# A nanobody against a cytidylyltransferase, swap by swap

Our target is 2-C-methyl-D-erythritol 4-phosphate cytidylyltransferase, an enzyme of the non-mevalonate route to isoprenoids.

Here is its sequence: MGGDTPKQYLEVAGLSLLEHSLAALLAAPSIASVTIALHPQDGRAADIPLLQDPRVHTVIGGDERADSVLAALQDLANRASTDCWVLVHDAARPGLAPGDVERLVDAVTARQRGGILAEPVVDTVKRSDSNGCVAATLDRTELWRAQTPQMFPLGELIAAMSGALKEGLTVTDEASAMELAGQPVQLVAGAAANLKVTVPADLELVAWYLDRRAKGEEE

And here is our starting nanobody: QVQLVESGGGLVQAGGSLRLSCAASGRITNFYVMAWFRQAPGKEREFVAAVLRDGDTKYADSVKGRFTISRDNAKNTVFLQMNSLKPEDTAVYYCAADLTVIDEERPEEYVYWGQGTQVTVSS

This is the structural model for those sequences.
């Protein structure tokens, strides 16, 4: 991640994005362990107290996001049955609520079908042409913005991601790998607070959500 | 676990009104969709109305204009206001809910169900 402070180590309310994301996962009763993929040259993880939790494991990640996810999945497979369910979460989504993790788990286990947190698109969506002009207004009534966690059977997700990478296919999230493998993916409504931090303004927004949660003003 | 409990059913004369409610309790809150279905003796369960978490609603053609569905997300409760009731509305009314995006009109896609409440409309 970046040449200065990697995004996952940016701080909100005294904790890094990684720490917030990890804490949310560890607070969810259904989560038995967390595996974190770290950059080979990461010098910051050792200073994080939550990594002392016996449920937390670390592995060396790869060159791209998909490689890092696969490394973590393969490490988990050394400790767990490939029949178990795995959730994959972006460290840059610090606003995850433990209750939403549980809702995702409940939805997935009720049907035994993989699923993701997601939000419906509320804004009008435009498709551009090659000249940077509007080509069309898309019907947004069935469009959703994907979030994480994304939850799938461990063995199936490893196979889907490995297959997509070997074929040189683009994998933007875990669901897309499962879709390429022909597997169904459920949509479970997530929260606005579970935004991905990508620009500086996102830090201020997620800080607001986290502050209100701490004061009991938001679920 | 999750429990859906219907109330408000009963006997009413044609042209009358009833208000059904269904309270969800247990570990799960914030259902994405909550809905009402009904089943008359000897018939299959049929869709009545659904409401999404954001307030969007859908109605069966047979009840449109007479029934109003609403929900109170804070209390995990869905309501069905039934006006201008007809004998054909006589049925057991079931509350249903789900956490995921589904086809609201298909009962087989809902995971959570109540026990039902009897509505009888006399002529």
């Amino acid at each position: 991640m970046g040449g200065d402070t990697p995004k996952q180590y940016l701080e909100v309310a005294g904790l890094s994005l990684l720490e917030h994301s990890l804490a949310a996962l560890l607070a969810a009763p259904s989560i038995a362990s967390v595996t974190i993929a770290l950059h080979p040259q990461d010098g910051r993880a050792a200073d994080i107290p939550l990594l002392q939790d016996p449920r937390v494991h670390t592995v060396i990640g790869g060159d791209e996001r998909a490689d890092s996810v696969l490394a973590a999945l393969q490490d988990l497979a050394n400790r767990a049955s490939t029949d178990c369910w795995v959730l994959v979460h972006d460290a840059a989504r610090p606003g995850l609520a433990p209750g939403d993790v549980e809702r995702l788990v409940d939805a997935v286990t009720a049907r035994q079908r993989g699923g993701i947190l997601a939000e419906p698109v509320v804004d009008t969506v435009k498709r551009s042409d090659s000249n940077g002009c509007v080509a069309a207004t898309l019907d947004r009534t069935e469009l959703w913005r994907a979030q994480t966690p994304q939850m799938f059977p461990l063995g199936e997700l490893i196979a889907a991601m490995s297959g997509a990478l070997k074929e040189g296919l683009t994998v933007t999230d875990e669901a897309s790998a499962m879709e390429l493998a022909g597997q169904p993916v459920q949509l479970v409504a997530g929260a606005a607070a579970n935004l991905k931090v990508t620009v500086p303004a996102d830090l201020e927004l997620v800080a607001w959500y986290l502050d209100r949660r701490a004061k009991g003003e938001e679920e | 676990q999750v429990q859906l409990v219907e109330s408000g059913g009963g006997l009413v004369q044609a042209g009358g009104s009833l208000r059904l409610s269904c309270a969800a309790s247990g570990r799960i809150t914030n259902f994405y969709v909550m809905a009402w279905f009904r089943q008359a003796p000897g018939k299959e369960r049929e869709f009545v109305a659904a409401v999404l978490r954001d307030g969007d609603t859908k109605y069966a053609d047979s009840v449109k204009g007479r029934f109003t569905i609403s929900r109170d997300n804070a209390k995990n409760t869905v309501f069905l206001q039934m006006n201008s009731l007809k004998p054909e509305d006589t049925a057991v009314y079931y509350c249903a809910a789900d956490l995921t995006v589904i086809d609201e009109e298909r009962p087989e896609e809902y995971v959570y169900w109540g026990q039902g409440t009897q509505v009888t409309v006399s002529s």

The site on the target has two sides: a charged helix carrying E102, R103, D106 and R111, and a largely nonpolar patch formed by W144 and the strand from Q186 to A189. Numbering runs sequentially along each chain, without an antibody scheme.

At the start, the binder's R27 and D98 form salt bridges with the helix, while its Y32 and V101 rest on the patch. Every structure here is modeled, so take each effect on binding as a prediction rather than a measurement.

## CDR1 and the base of CDR3

Our first candidate combines N30K and Y112R, and predicted binding gets worse. Beforehand, the binder's N30 hydrogen-bonds to target E219, and its Y112 grazes target D106. Afterward, the binder cannot be placed reliably, so we cannot say which swap is responsible. We keep the starting design.

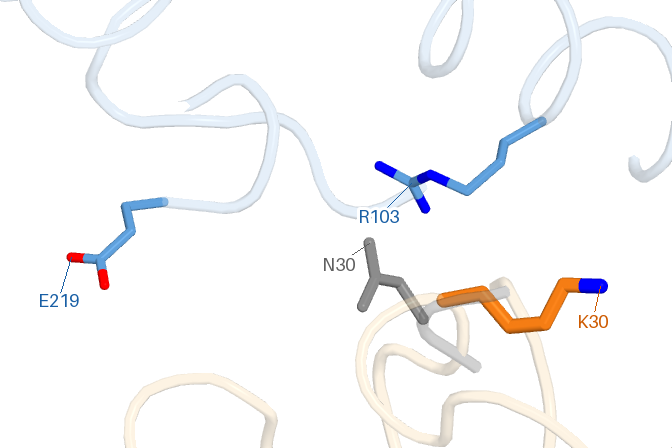
N30K is shown with target R103 and E219, the old side chain in gray, the new one in orange and the target's residues in blue. The close-ups each come from a single predicted structure, whose polar contacts are dashed; the description keeps to bonds found in a majority of the models.

Following I28V and Y112H, we expect the target to be bound better than by the running best. Binder I28 leans on target D106, whereas the smaller valine also meets E102 and R103, perhaps by sitting more snugly on the helix. Binder H112 finds no lasting contact. We cannot divide the credit, and both swaps go forward.

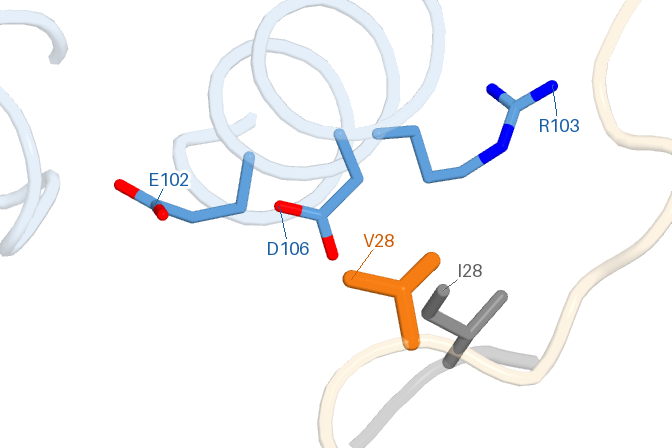
I28V is shown with target E102, R103 and D106.

## Between helix and strand

In terms of predicted binding, L99S is an improvement over the running best. The leucine lies against target D106 and A107. The serine instead lies against target R103, and its backbone hydrogen-bonds to the backbone of target A189. A small side chain may let CDR3 approach the strand more closely.

Elsewhere, binder R27 trades its salt bridge with target D106 for a hydrogen bond to target S30. Binder H112 now hydrogen-bonds to that D106, and binder T100 eases off target Q186. We carry the serine forward.

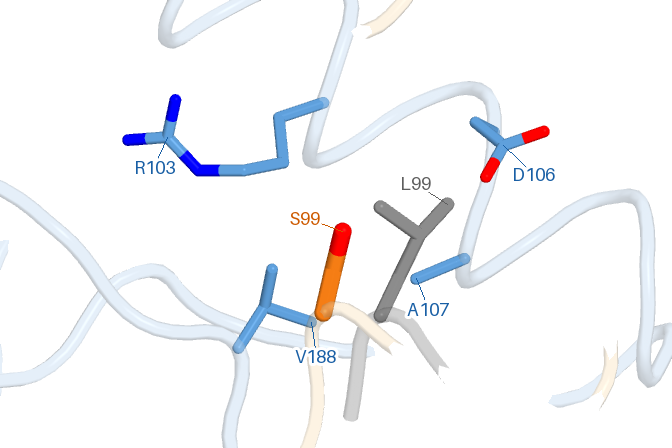
L99S is shown with target R103, D106, A107 and V188.

## Along CDR1

According to the model, N30L with Y32R greatly decreases binding. Binder N30 only brushes target R103 at this stage, but Y32 rests against target W144 and A189. Putting a charge on that nonpolar surface could be costly, though this candidate has no dependable pose to inspect. We keep neither swap.

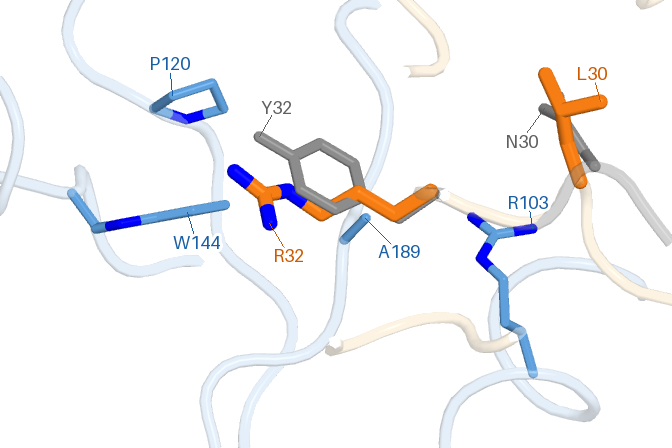
N30L and Y32R are laid onto the earlier design's pose, with target R103, P120, W144 and A189.

Next, R27K and E109W render the modeled binder less sticky toward the target. Binder R27 has a salt bridge to target E102 and a hydrogen bond to target S30, and lysine only skims those residues. Positive charge alone apparently does not preserve these contacts. Binder W109 keeps the backbone hydrogen bond to target R111, while binder Y32 slips off target W144. The running best stands.

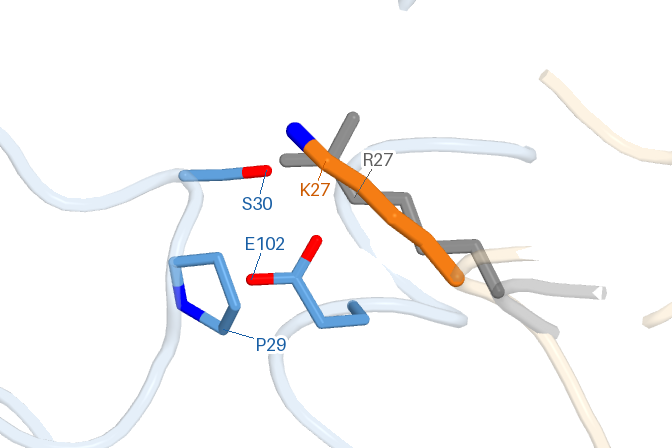
R27K is shown with target P29, S30 and E102.

With V28T and N30I, predicted affinity sinks far below the running best. Threonine puts a hydroxyl where valine presses against target R103 and D106, and isoleucine removes a polar amide near that R103. Either could matter, but the new contacts are too uncertain to tell us. We drop both.

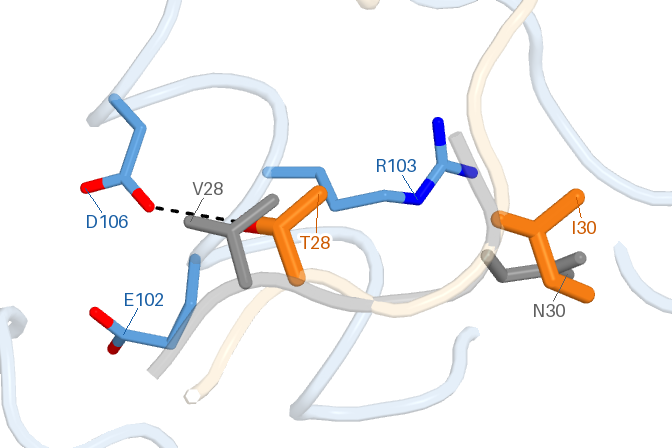
V28T and N30I are shown with target E102, R103 and D106.

## CDR2 and the nonpolar patch

Now, when it comes to L52T, R53W and E104W, predicted binding gets far better. Binder R53 hydrogen-bonds to the backbone of target G190, but it also holds a positive charge near target R103. Tryptophan lies against target R103, A189 and G190, plausibly replacing repulsion with broad contact, since aromatic rings pair well with arginine.

Binder N30 also gains a hydrogen bond to target R103, and binder V28 regains contact with target E102, which had lapsed. Binder positions 52 and 104 have no consistent target contact before or after. That points toward position 53 without isolating it, and all three swaps go forward.

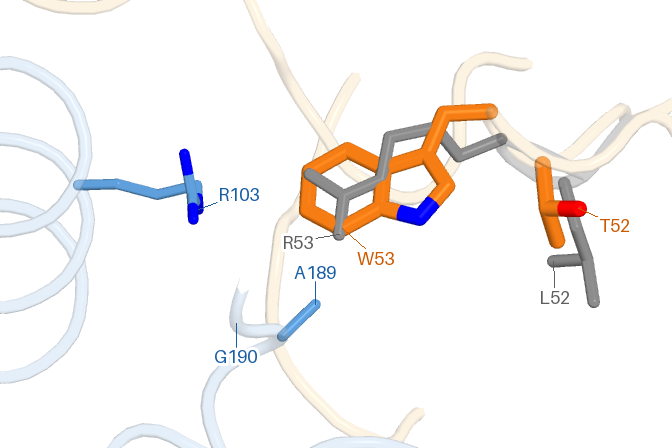
R53W and L52T are shown with target R103, A189 and G190.

Following Y32F, W53N and V101W, we expect weaker binding than with the running best. Binder W101 keeps valine's contacts, reaches target P120, V188 and A189, and hydrogen-bonds to the backbone of target A118. But binder F32 loses target W144, and binder N53 merely grazes target R103. The losses seem to outweigh the gains, so we leave this candidate behind.

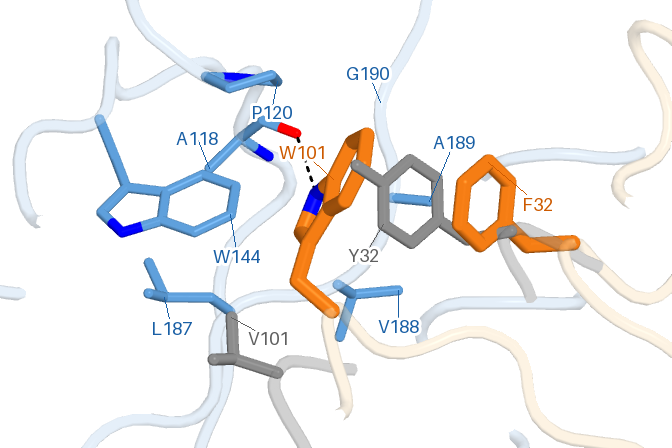
V101W and Y32F are shown with target A118, P120, W144 and L187 through G190.

## CDR3 beside the strand

In terms of computed binding, S99D, V101Q and E109I together are a large step backward. In the running best, binder S99 and V101 pair their backbones with target A189 and L187, respectively, and the backbone of binder E109 bonds to target R111. The candidate has no trustworthy pose. Added charge and polarity may suit the nonpolar strand poorly, and we keep none of these swaps.

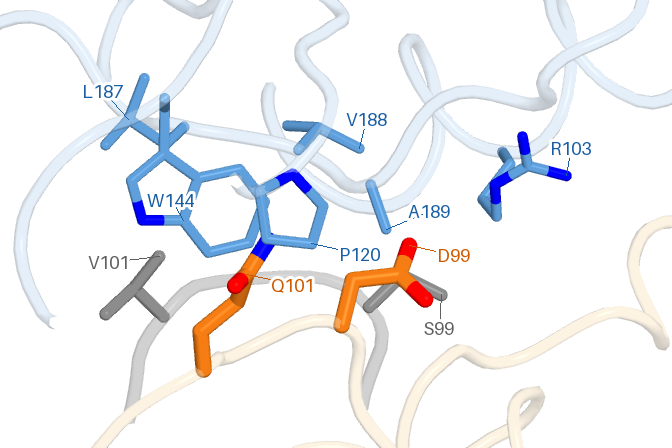
S99D and V101Q are laid onto the earlier design's pose, with target residues including R103, W144, L187 and A189.

According to the model, N30Y with T100M sharply decreases binding. We remove the amide that hydrogen-bonds to target R103, and we lengthen a side chain lying lightly between target A107, R111 and the strand. Both replacements are larger, so crowding is possible, but no clear arrangement emerges. The running best stays.

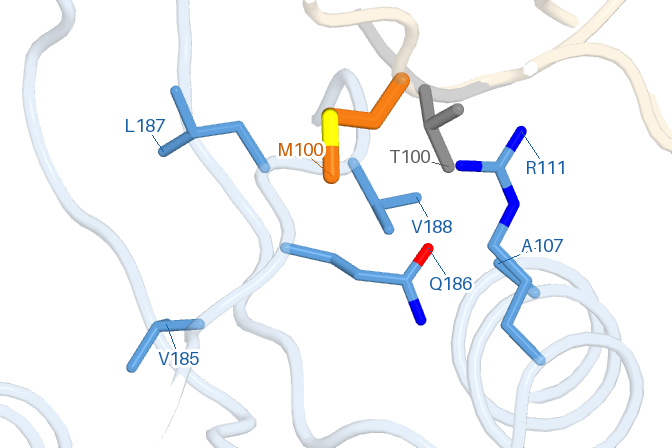
T100M is shown with target A107, R111 and V185 through V188.

T100Y alone renders the binder far less sticky in the prediction. Threonine makes only glancing contact with target A107, R111 and Q186 through V188, yet with tyrosine the binder has no convincing placement. Light contact on several sides may mean a narrow space, with little room for a ring. We keep threonine.

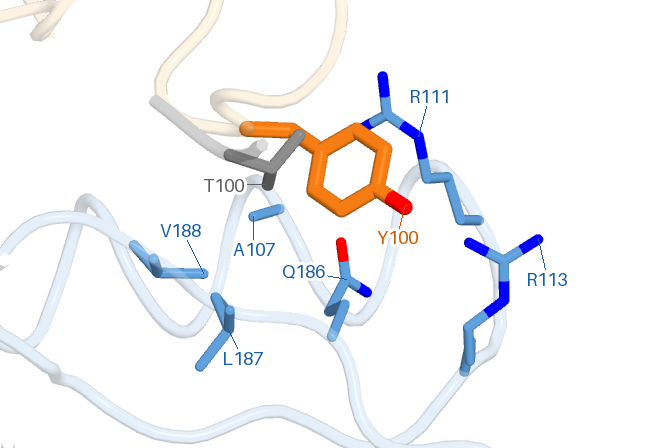
T100Y is shown with target A107, R111, R113 and Q186 through V188.

With N30K, S99D and T100R, expected affinity falls far below the running best. Binder N30 and S99 both contact target R103, and binder T100 sits near target R111. Lysine and arginine could therefore meet like charges, while aspartate could disturb the backbone pairing with target A189. Without a reliable pose these remain guesses, and we discard the candidate.

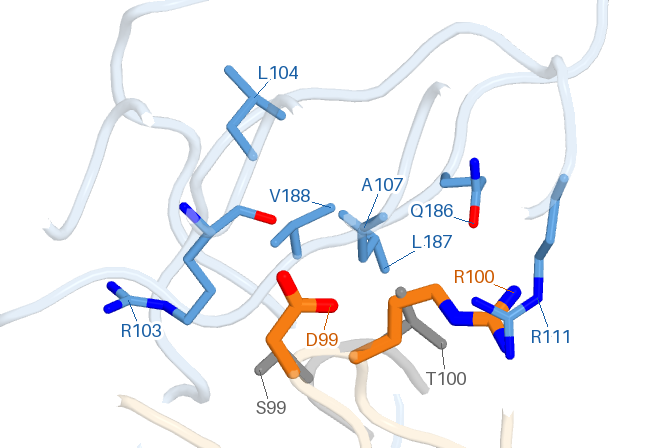
S99D and T100R are laid onto the earlier design's pose, with target residues including R103, A107, R111 and V188.

## Around target W144 and R103

When it comes to N30L, Y32R and S99F, predicted binding gets far worse. The outgoing residues supply a hydrogen bond to target R103, ring contact with target W144 and backbone pairing with target A189. Phenylalanine may be too bulky for serine's place, but the new geometry is unresolved, and the other two swaps have already fared badly without it. Nothing carries forward.

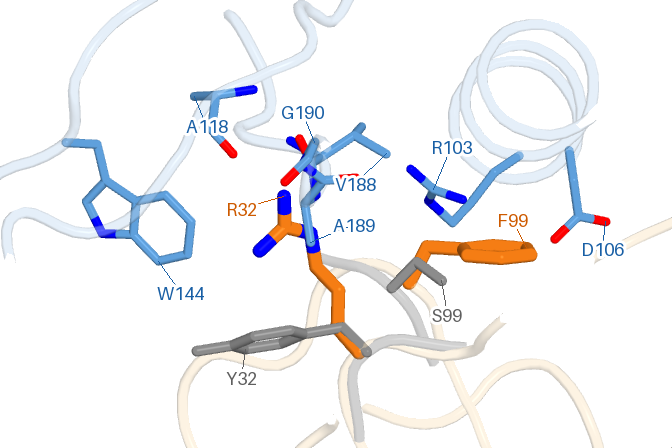
Y32R and S99F are laid onto the earlier design's pose, with target residues including R103, D106, W144 and A189.

Following F31W and Y32R, we expect the target to be bound far more weakly. Binder F31 only skims target D106, while Y32 covers target W144 and A189. Like the other candidates with arginine at 32, this one finds no secure placement. That suggests the ring matters, although Y32R is never tested alone. We keep the running best.

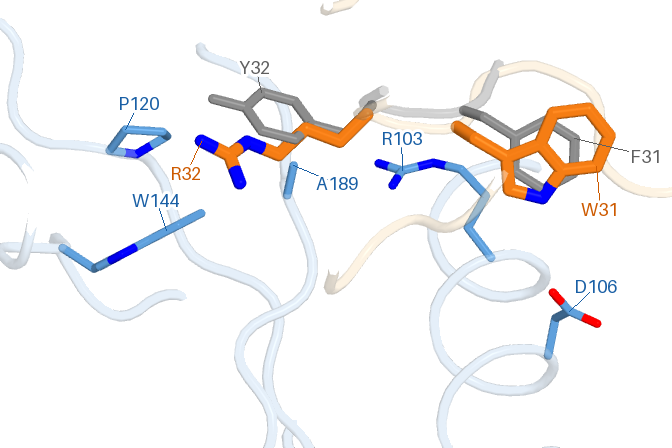
Y32R and F31W are shown with target R103, D106, P120, W144 and A189.

In terms of predicted binding, W53A is a large step backward. Alanine retains none of tryptophan's contact with target R103, A189 and G190, and new hydrogen bonds from binder N30 to target D100 and R103 do not compensate. Alanine is uncharged too, so avoiding repulsion seems insufficient, and the ring's own surface probably matters. Tryptophan stays.

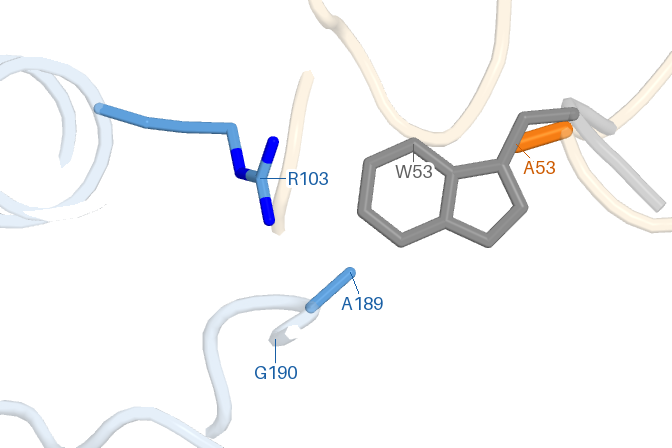
W53A is shown with target R103, A189 and G190.

According to the model, V28E with S99D greatly decreases binding. Binder V28 sits against target E102 and D106, which would probably repel glutamate. You might expect aspartate at 99 to welcome serine's neighbor, target R103, yet this candidate, like the others carrying S99D, has no well-defined pose. We cannot separate the swaps, and we keep neither.

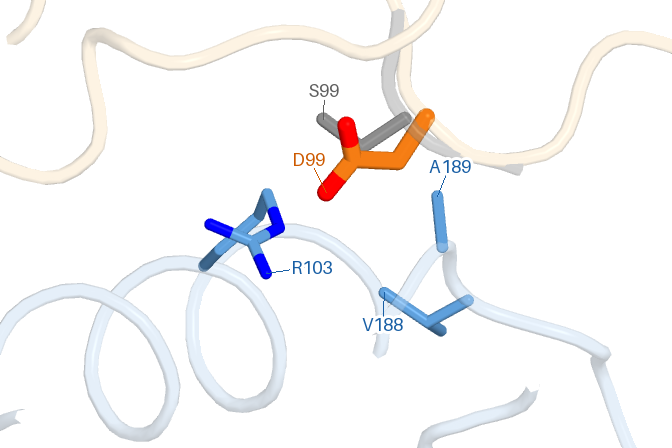
S99D is laid onto the earlier design's pose, with target R103, V188 and A189.

## The whole interface

The best design overall carries I28V, L52T, R53W, L99S, E104W and Y112H. It is predicted to bind far better than the start, and its interface is modeled with confidence.

Here is its sequence: QVQLVESGGGLVQAGGSLRLSCAASGRVTNFYVMAWFRQAPGKEREFVAAVTWDGDTKYADSVKGRFTISRDNAKNTVFLQMNSLKPEDTAVYYCAADSTVIDWERPEEYVHWGQGTQVTVSS

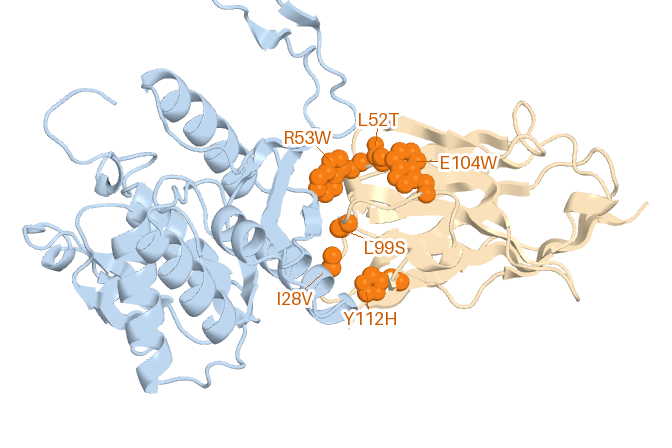
The final complex has the target in pale blue and the binder in pale orange, with side chains that differ from the start as orange spheres.

So what does this target want? Along its helix, the predictions favor a binder with arginine at 27 for target E102, a compact nonpolar valine at 28, and asparagine at 30 to hydrogen-bond with target R103. Binder H112 meets target D106, and binder D98, which we never vary, pairs with target R111.

Toward the strand, they favor aromatic rings on the binder: Y32 against target W144 and A189, and W53 against target R103, A189 and G190. In CDR3 they favor the small side chains of S99, T100 and V101, with backbone hydrogen bonds to target A189 and L187.

The clearest things to avoid in the binder are tyrosine at 100, alanine at 53 and leucine in place of serine at 99. Combined swaps also argue, less firmly, against replacing N30 or putting charge at 28, 32, 99 or 100. The predicted preference is for broad rings where the target offers a surface, and small side chains where the backbones need to meet.